Designing a minibinder for the fumarate and nitrate reduction regulatory protein

Our target is the fumarate and nitrate reduction regulatory protein from Hyphomicrobiales.

Here is the target sequence: MLGTRSVIERLAQFLLNIGELYGDADGERIVVRRTITHGQIASMVGATRQWVTMKLDGFRKSGIISVTRQAIVIEKPDLLQTIVGREFDG

And here is the starting binder: SEELEKEYDELTEELKALKEKIKNGFDKLDDLEEKLRILEAAETDDDEAIKEAIKETKKQIKATEKELKKLSKAYDKVSKKRMKVKRALQ

Every structure and binding change here is computed rather than measured, reflecting how a structure prediction model scores each variant's interface.

Our first candidate carries D30S in helix 1 and A53S in helix 2, and it is far inferior by the score to the starting design, our initial reference. Binder D30 forms a salt bridge with target K55, while A53 has no lasting partner. Serine cannot keep that charge pairing, but the model finds no reliable placement for this candidate, and we cannot tell which replacement is responsible.

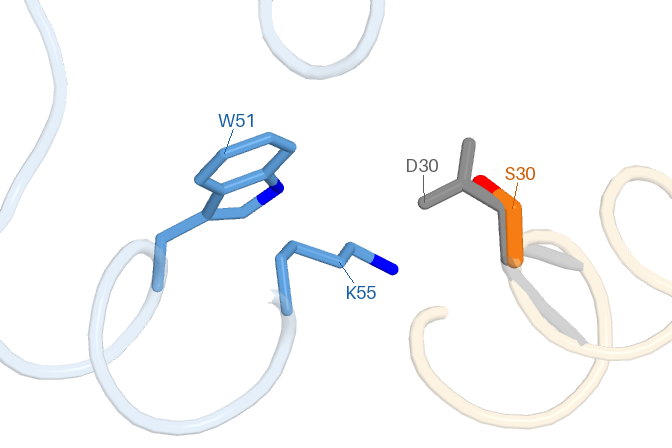
D30S near target W51 and K55, with the candidate laid onto the reference pose, the old side chain gray, the new one orange and target residues blue. Dashes in these pictures mark polar contacts in a single prediction; only those that persist from model to model count as bonds in the text.

Next come E33Q in helix 1 and M83R in helix 2, and predicted binding is improved. Glutamine still rests against target M54, and exchanges the glutamate's salt bridge to target K55 for a hydrogen bond. Where methionine only grazes target E28, arginine brings a positive charge and forms a salt bridge. Either change could account for the gain, and both go into the new reference.

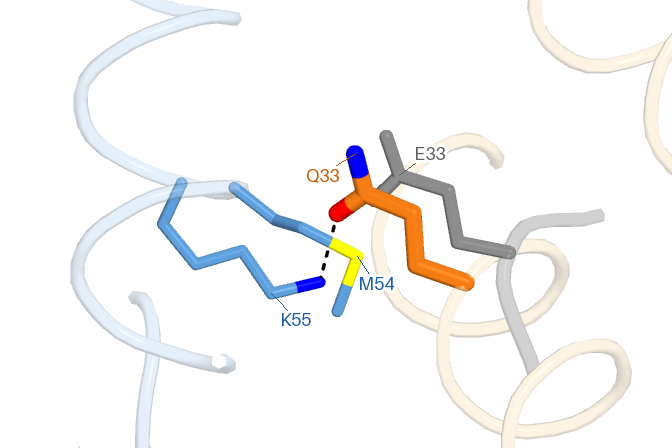
E33Q beside target M54 and K55.

With E2P and D27L, both in helix 1, predicted binding is essentially unchanged. Binder position 2 has no steady partner before or after, and at position 27, previously out of contact, leucine only brushes target I8. So little involvement fits the flat result, and we keep the reference.

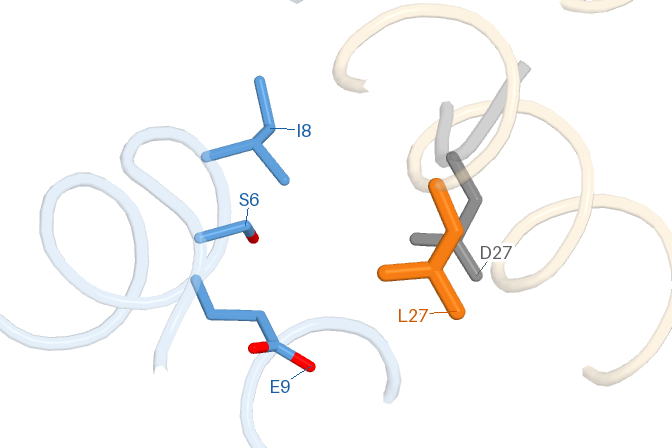
D27L with target S6, I8 and E9.

K19L in helix 1 and S72E in helix 2 are together predicted to destabilize the complex. In the reference, binder K19 skims target D78, L79 and T82, while S72 hydrogen-bonds to target K76 and the backbone of S62. The candidate docks differently, with leucine against target Y22 and glutamate at target S43 and M44. These new contacts apparently do not make up for the original arrangement.

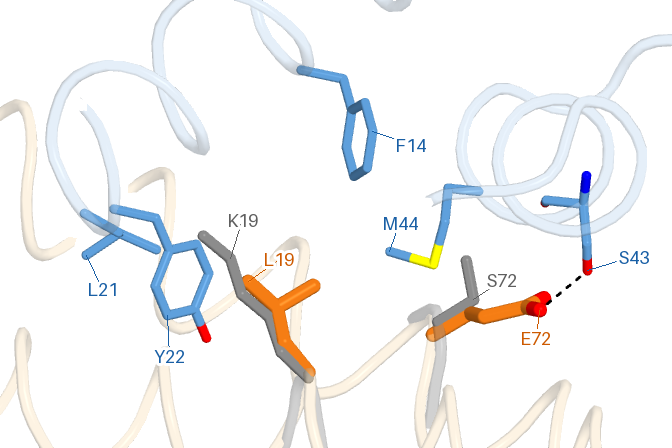
S72E and K19L near target Y22, S43 and M44, with the old binder laid onto the new pose.

Now take Q33I with D76L in helix 2, which gives a large predicted loss. Binder Q33 hydrogen-bonds to target K55, and binder D76 forms a salt bridge with target K76. Hydrocarbon side chains can do neither, so leaving those lysines without polar partners may be the cost. The candidate's placement is too uncertain to confirm this.

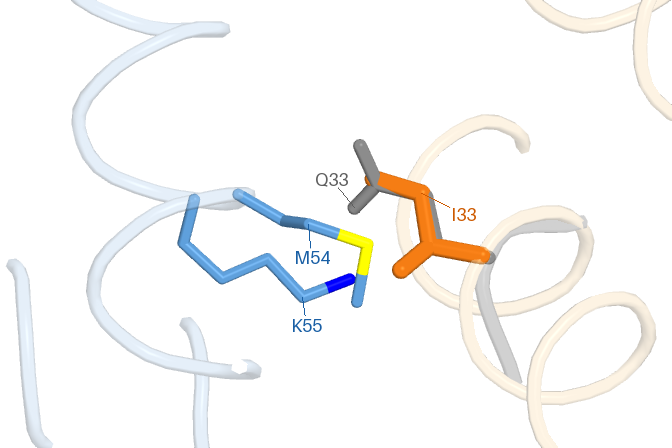
Q33I beside target M54 and K55, with the candidate laid onto the reference pose.

For K23Y and D30Y, both in helix 1, the predicted effect is strongly negative. Binder K23 lightly touches target E9, T82 and I83, and D30 pairs with target K55. Both charges give way to bulky rings, which might crowd this face of the helix, although we have no dependable pose to inspect.

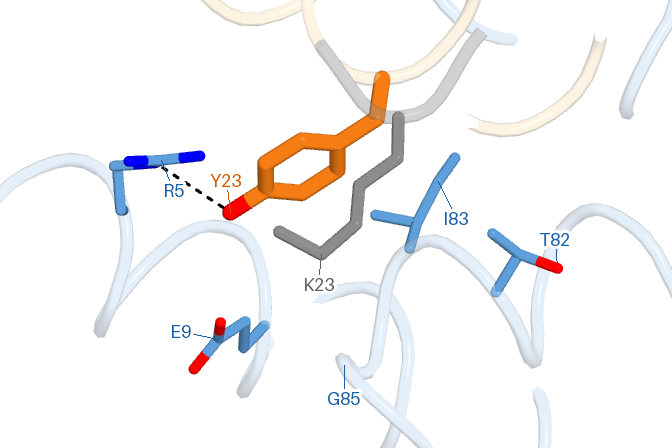
K23Y with target R5, E9, T82, I83 and G85.

The next candidate combines D27L, D30S and A42K in helix 1, and it is superior by the score. Serine hydrogen-bonds to target K55 in place of the salt bridge, positions 27 and 42 make no steady contact, and binder E65 gains packing against target K61. These contacts do not clearly explain the gain. But notice that D30S also appears in our first candidate, so it cannot be harmful in every setting. All three replacements join the reference.

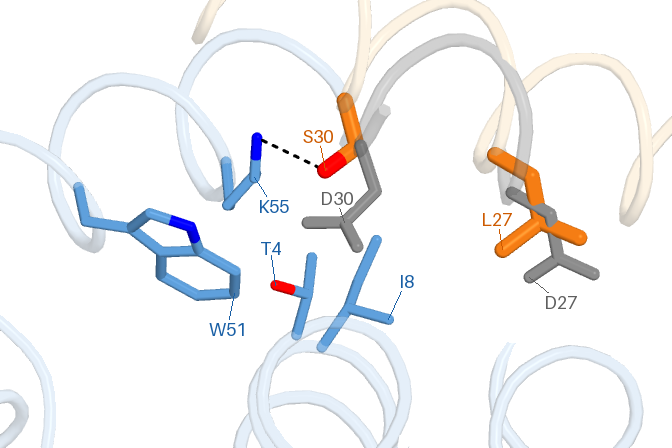
D30S and D27L with target T4, I8, W51 and K55.

When we introduce Q33F and S72Y, predicted binding is sharply reduced. Phenylalanine cannot reproduce the glutamine's hydrogen bond to target K55. Binder S72 lies close enough to bond with the backbone of target S62, so a tyrosine there may simply lack room. That remains an inference, because the model cannot settle on a position for this binder.

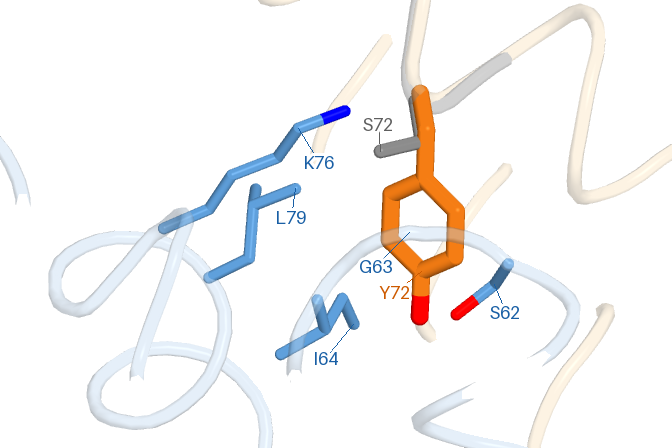
S72Y near target S62, I64 and K76, with the candidate laid onto the reference pose.

K23W with S72W is predicted to destabilize the complex greatly. In the reference, binder K23 just reaches target T82, I83 and G85, while S72 bonds to target S62 and K76. Again no trustworthy pose emerges. Crowding at position 72 is plausible, but the other tryptophan could contribute too.

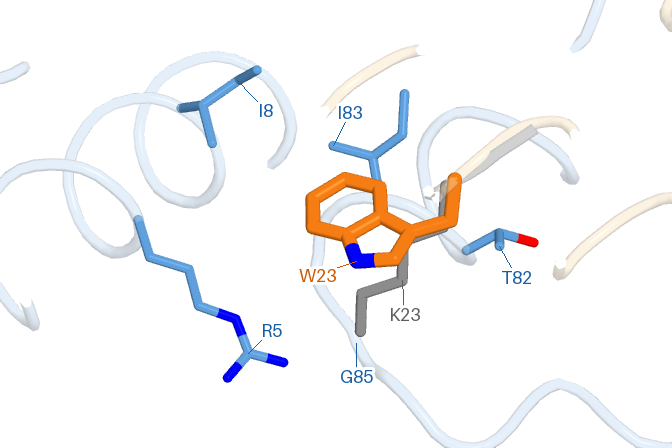
K23W near target T82, I83 and G85, with the candidate laid onto the reference pose.

Along helix 2, S72Y, D76N and R83L together bring a large predicted loss. The binder adopts another pose, with tyrosine against target F14, N17 and M44, asparagine grazing N17, and leucine without a steady partner. The salt bridges from binder D76 to target K76 and from binder R83 to target E28 are gone. A side chain can thus find new contacts while the design as a whole fares worse.

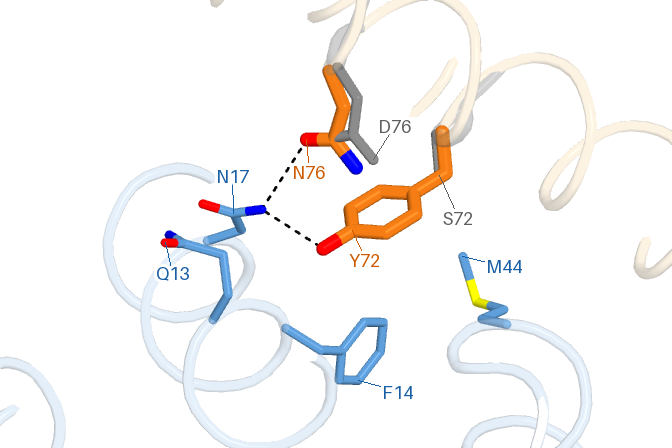
S72Y and D76N with target Q13, F14, N17 and M44, with the old binder laid onto the new pose.

Back in helix 1, the candidate with K23H and F26L is inferior by the score. Histidine settles against target I83. Binder F26 spans target I8, G58, F59, I64 and I83, whereas leucine reaches only G58 and F59. The packing of binder K19, Y75 and D76 also changes. A likely reading is that leucine, though hydrophobic, is too small to cover this patch.

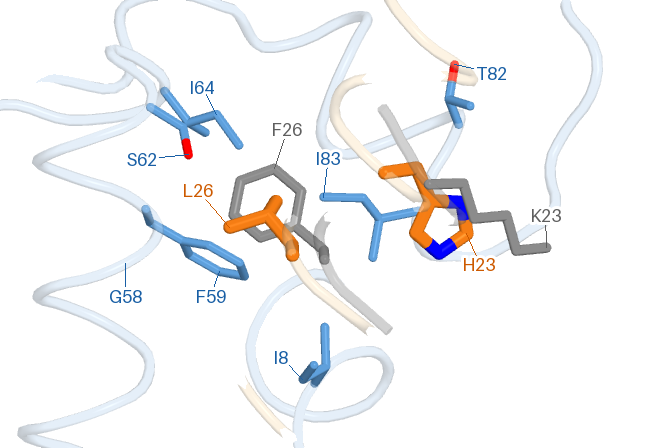
F26L and K23H with target I8, G58, F59, I64 and I83.

The combination of S72N, Y75L and D76Y in helix 2 has a strongly negative predicted effect. In the reference, binder S72 and D76 both engage target K76, and Y75 lies against target D78 and L79. The replacements enlarge the serine and remove the ring at 75 and the charge at 76. With no reliable pose, we cannot separate their effects.

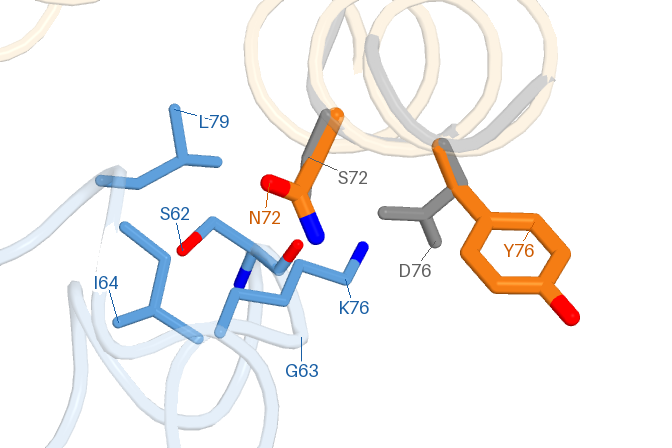
S72N and D76Y near target S62, K76 and L79, with the candidate laid onto the reference pose.

Q33E, together with E65K and R82W in helix 2, gives a predicted loss. Glutamate restores the salt bridge to target K55. Binder E65 sits near the like-charged target D57 but pairs with target K61; lysine pairs with D57 and gives up K61. Tryptophan loses the arginine's faint contact with target G90. So new salt bridges do not guarantee a gain, perhaps because of the contacts they displace.

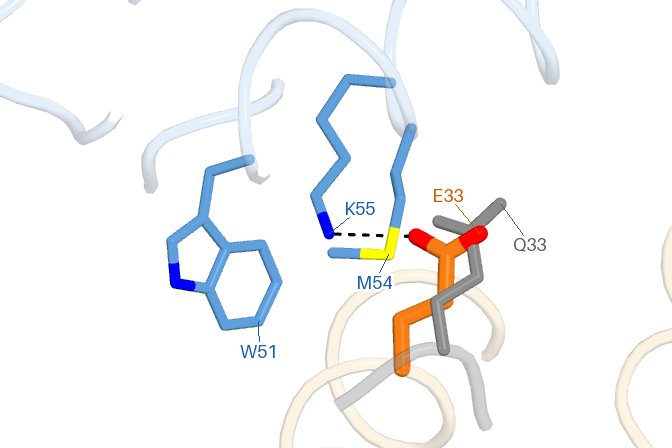
Q33E with target W51, M54 and K55.

With K23M, F26L and R83M, predicted binding is greatly reduced. Binder M23 packs against target T82 and I83, but L26 again reaches only target G58 and F59, and M83 cannot keep the salt bridge to target E28. Elsewhere, binder K19 gains a salt bridge with target D78. Losing both the ring and the arginine probably outweighs the additions.

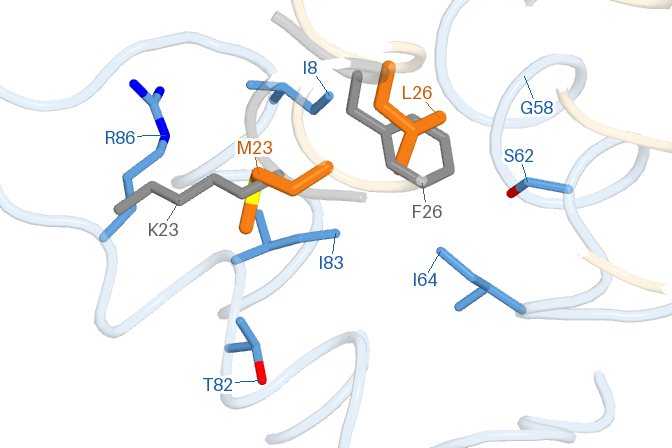
F26L and K23M with target I8, G58, I64, T82 and I83.

Pairing Q33E with R82L has a negative predicted effect. Glutamate forms a salt bridge with target K55 and lies against W51 and M54, while leucine loses the light touch on target G90. Meanwhile, binder S30 loses its hydrogen bond to K55, and binder E65 and D76 lose packing. Every comparison of glutamine with glutamate at position 33 so far favors glutamine, although none isolates it.

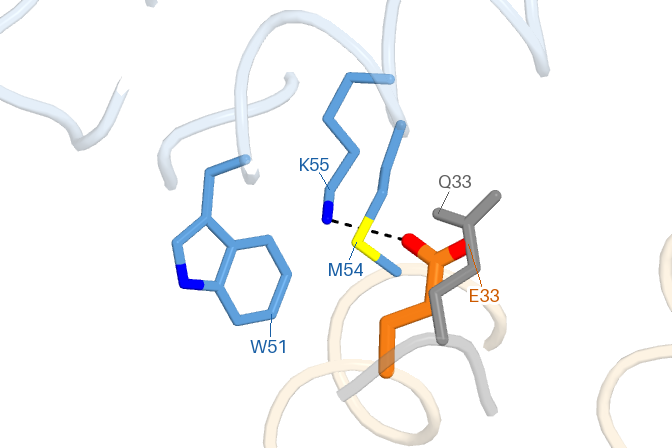
Q33E beside target W51, M54 and K55.

Now consider R37F in helix 1 and E43V in the loop, which are predicted to stabilize the complex greatly. Binder R37 rests against target Q50, whereas phenylalanine meets target W51, an aromatic partner well suited to its flat ring. Position 43 has no steady contact either way. Target R5 also joins in, gaining packing and a backbone hydrogen bond with binder S30 and a salt bridge with binder D31. The contacts point toward F37, but the valine could act indirectly, and both enter the reference.

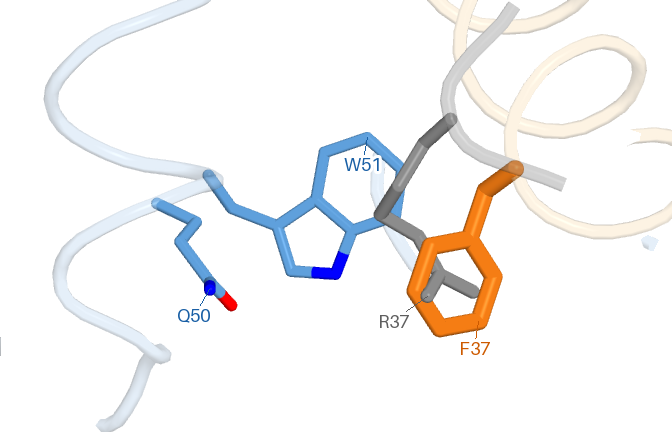
R37F with target Q50 and W51.

The candidate carrying E65R and K73T in helix 2 is far inferior by the score. Arginine forms a salt bridge with target D57 but puts a positive charge beside target K61, the glutamate's former partner. Threonine loses a slight contact with target K76, and the backbone hydrogen bond between binder S72 and K76 disappears. As with E65K, pairing with K61 may matter more than avoiding D57.

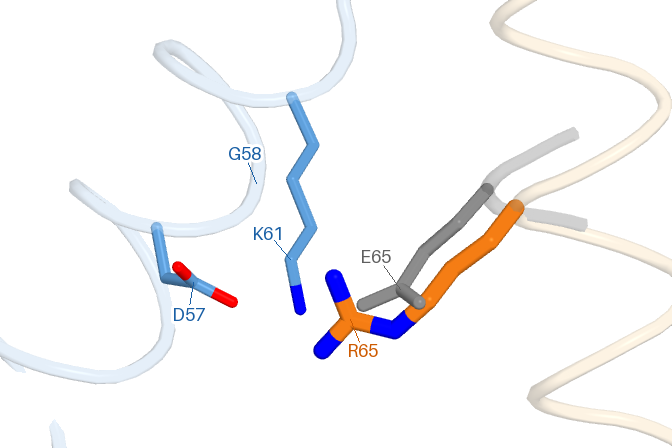
E65R with target D57, G58 and K61.

With K19L and F26T, predicted binding is reduced. The pose shifts, and leucine exchanges the lysine's contact with target T82 for D78, L79 and F88. Threonine touches target F59 and hydrogen-bonds to S62, but abandons I8, G58, I64 and I83. Binder S30 also loses its hydrogen bonding to target T4. Despite some new packing elsewhere, a smaller residue at 26 again seems a poor substitute, and the reference stays.

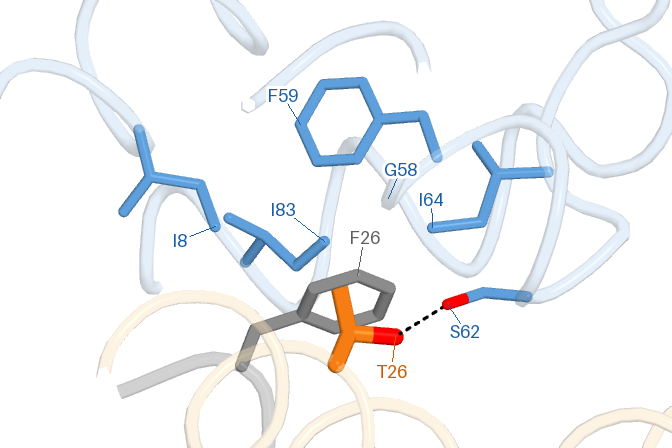
F26T with target I8, F59, S62, I64 and I83.

The best design overall therefore carries D27L, D30S, Q33 from the E33Q replacement, R37F, A42K, E43V and M83R. It is far superior to the start by the score, and its interface is predicted with confidence.

Here is its sequence: SEELEKEYDELTEELKALKEKIKNGFLKLSDLQEKLFILEAKVTDDDEAIKEAIKETKKQIKATEKELKKLSKAYDKVSKKRRKVKRALQ

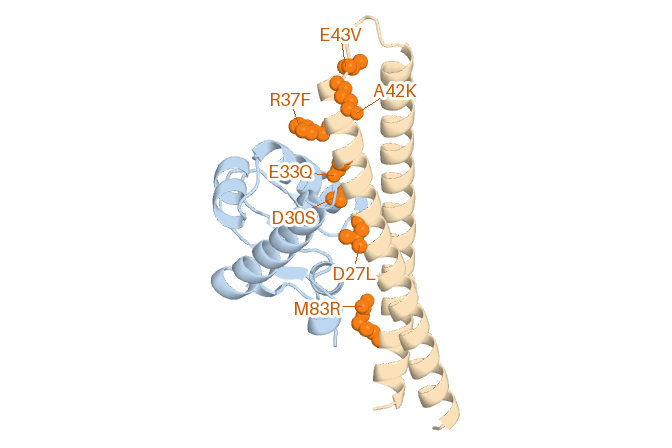
The whole final complex, with the target pale blue, the binder pale orange and side chains that differ from the start as orange spheres.

So what does this target want from a binder? Since the replacements come in groups, the lessons for single positions are inferences. On helix 1, the predictions favor an aromatic ring at 26 to cover the patch around target F59, I64 and I83, and another at 37 against target W51. Between them, they favor polar side chains: a small serine at 30 for target T4, R5 and K55, a neutral glutamine at 33 for target M54 and K55, and acids at 31 and 34 for target R5 and T4. Binder K19, I22 and K23 add packing along target L79, T82 and I83.

On helix 2, the predictions favor a small hydrogen-bonding serine at 72 beside target S62 and K76, with tyrosine at 75 against target D78 and L79. They also favor complementary charges, with binder E65 facing target K61, binder D76 facing target K76, and binder R83 facing target E28.

The changes to avoid are those that recur in predicted losses: shrinking binder F26, enlarging S72, reversing the charge at 65, placing rings at 23, making 33 hydrophobic, and removing the charges at 76 or 83.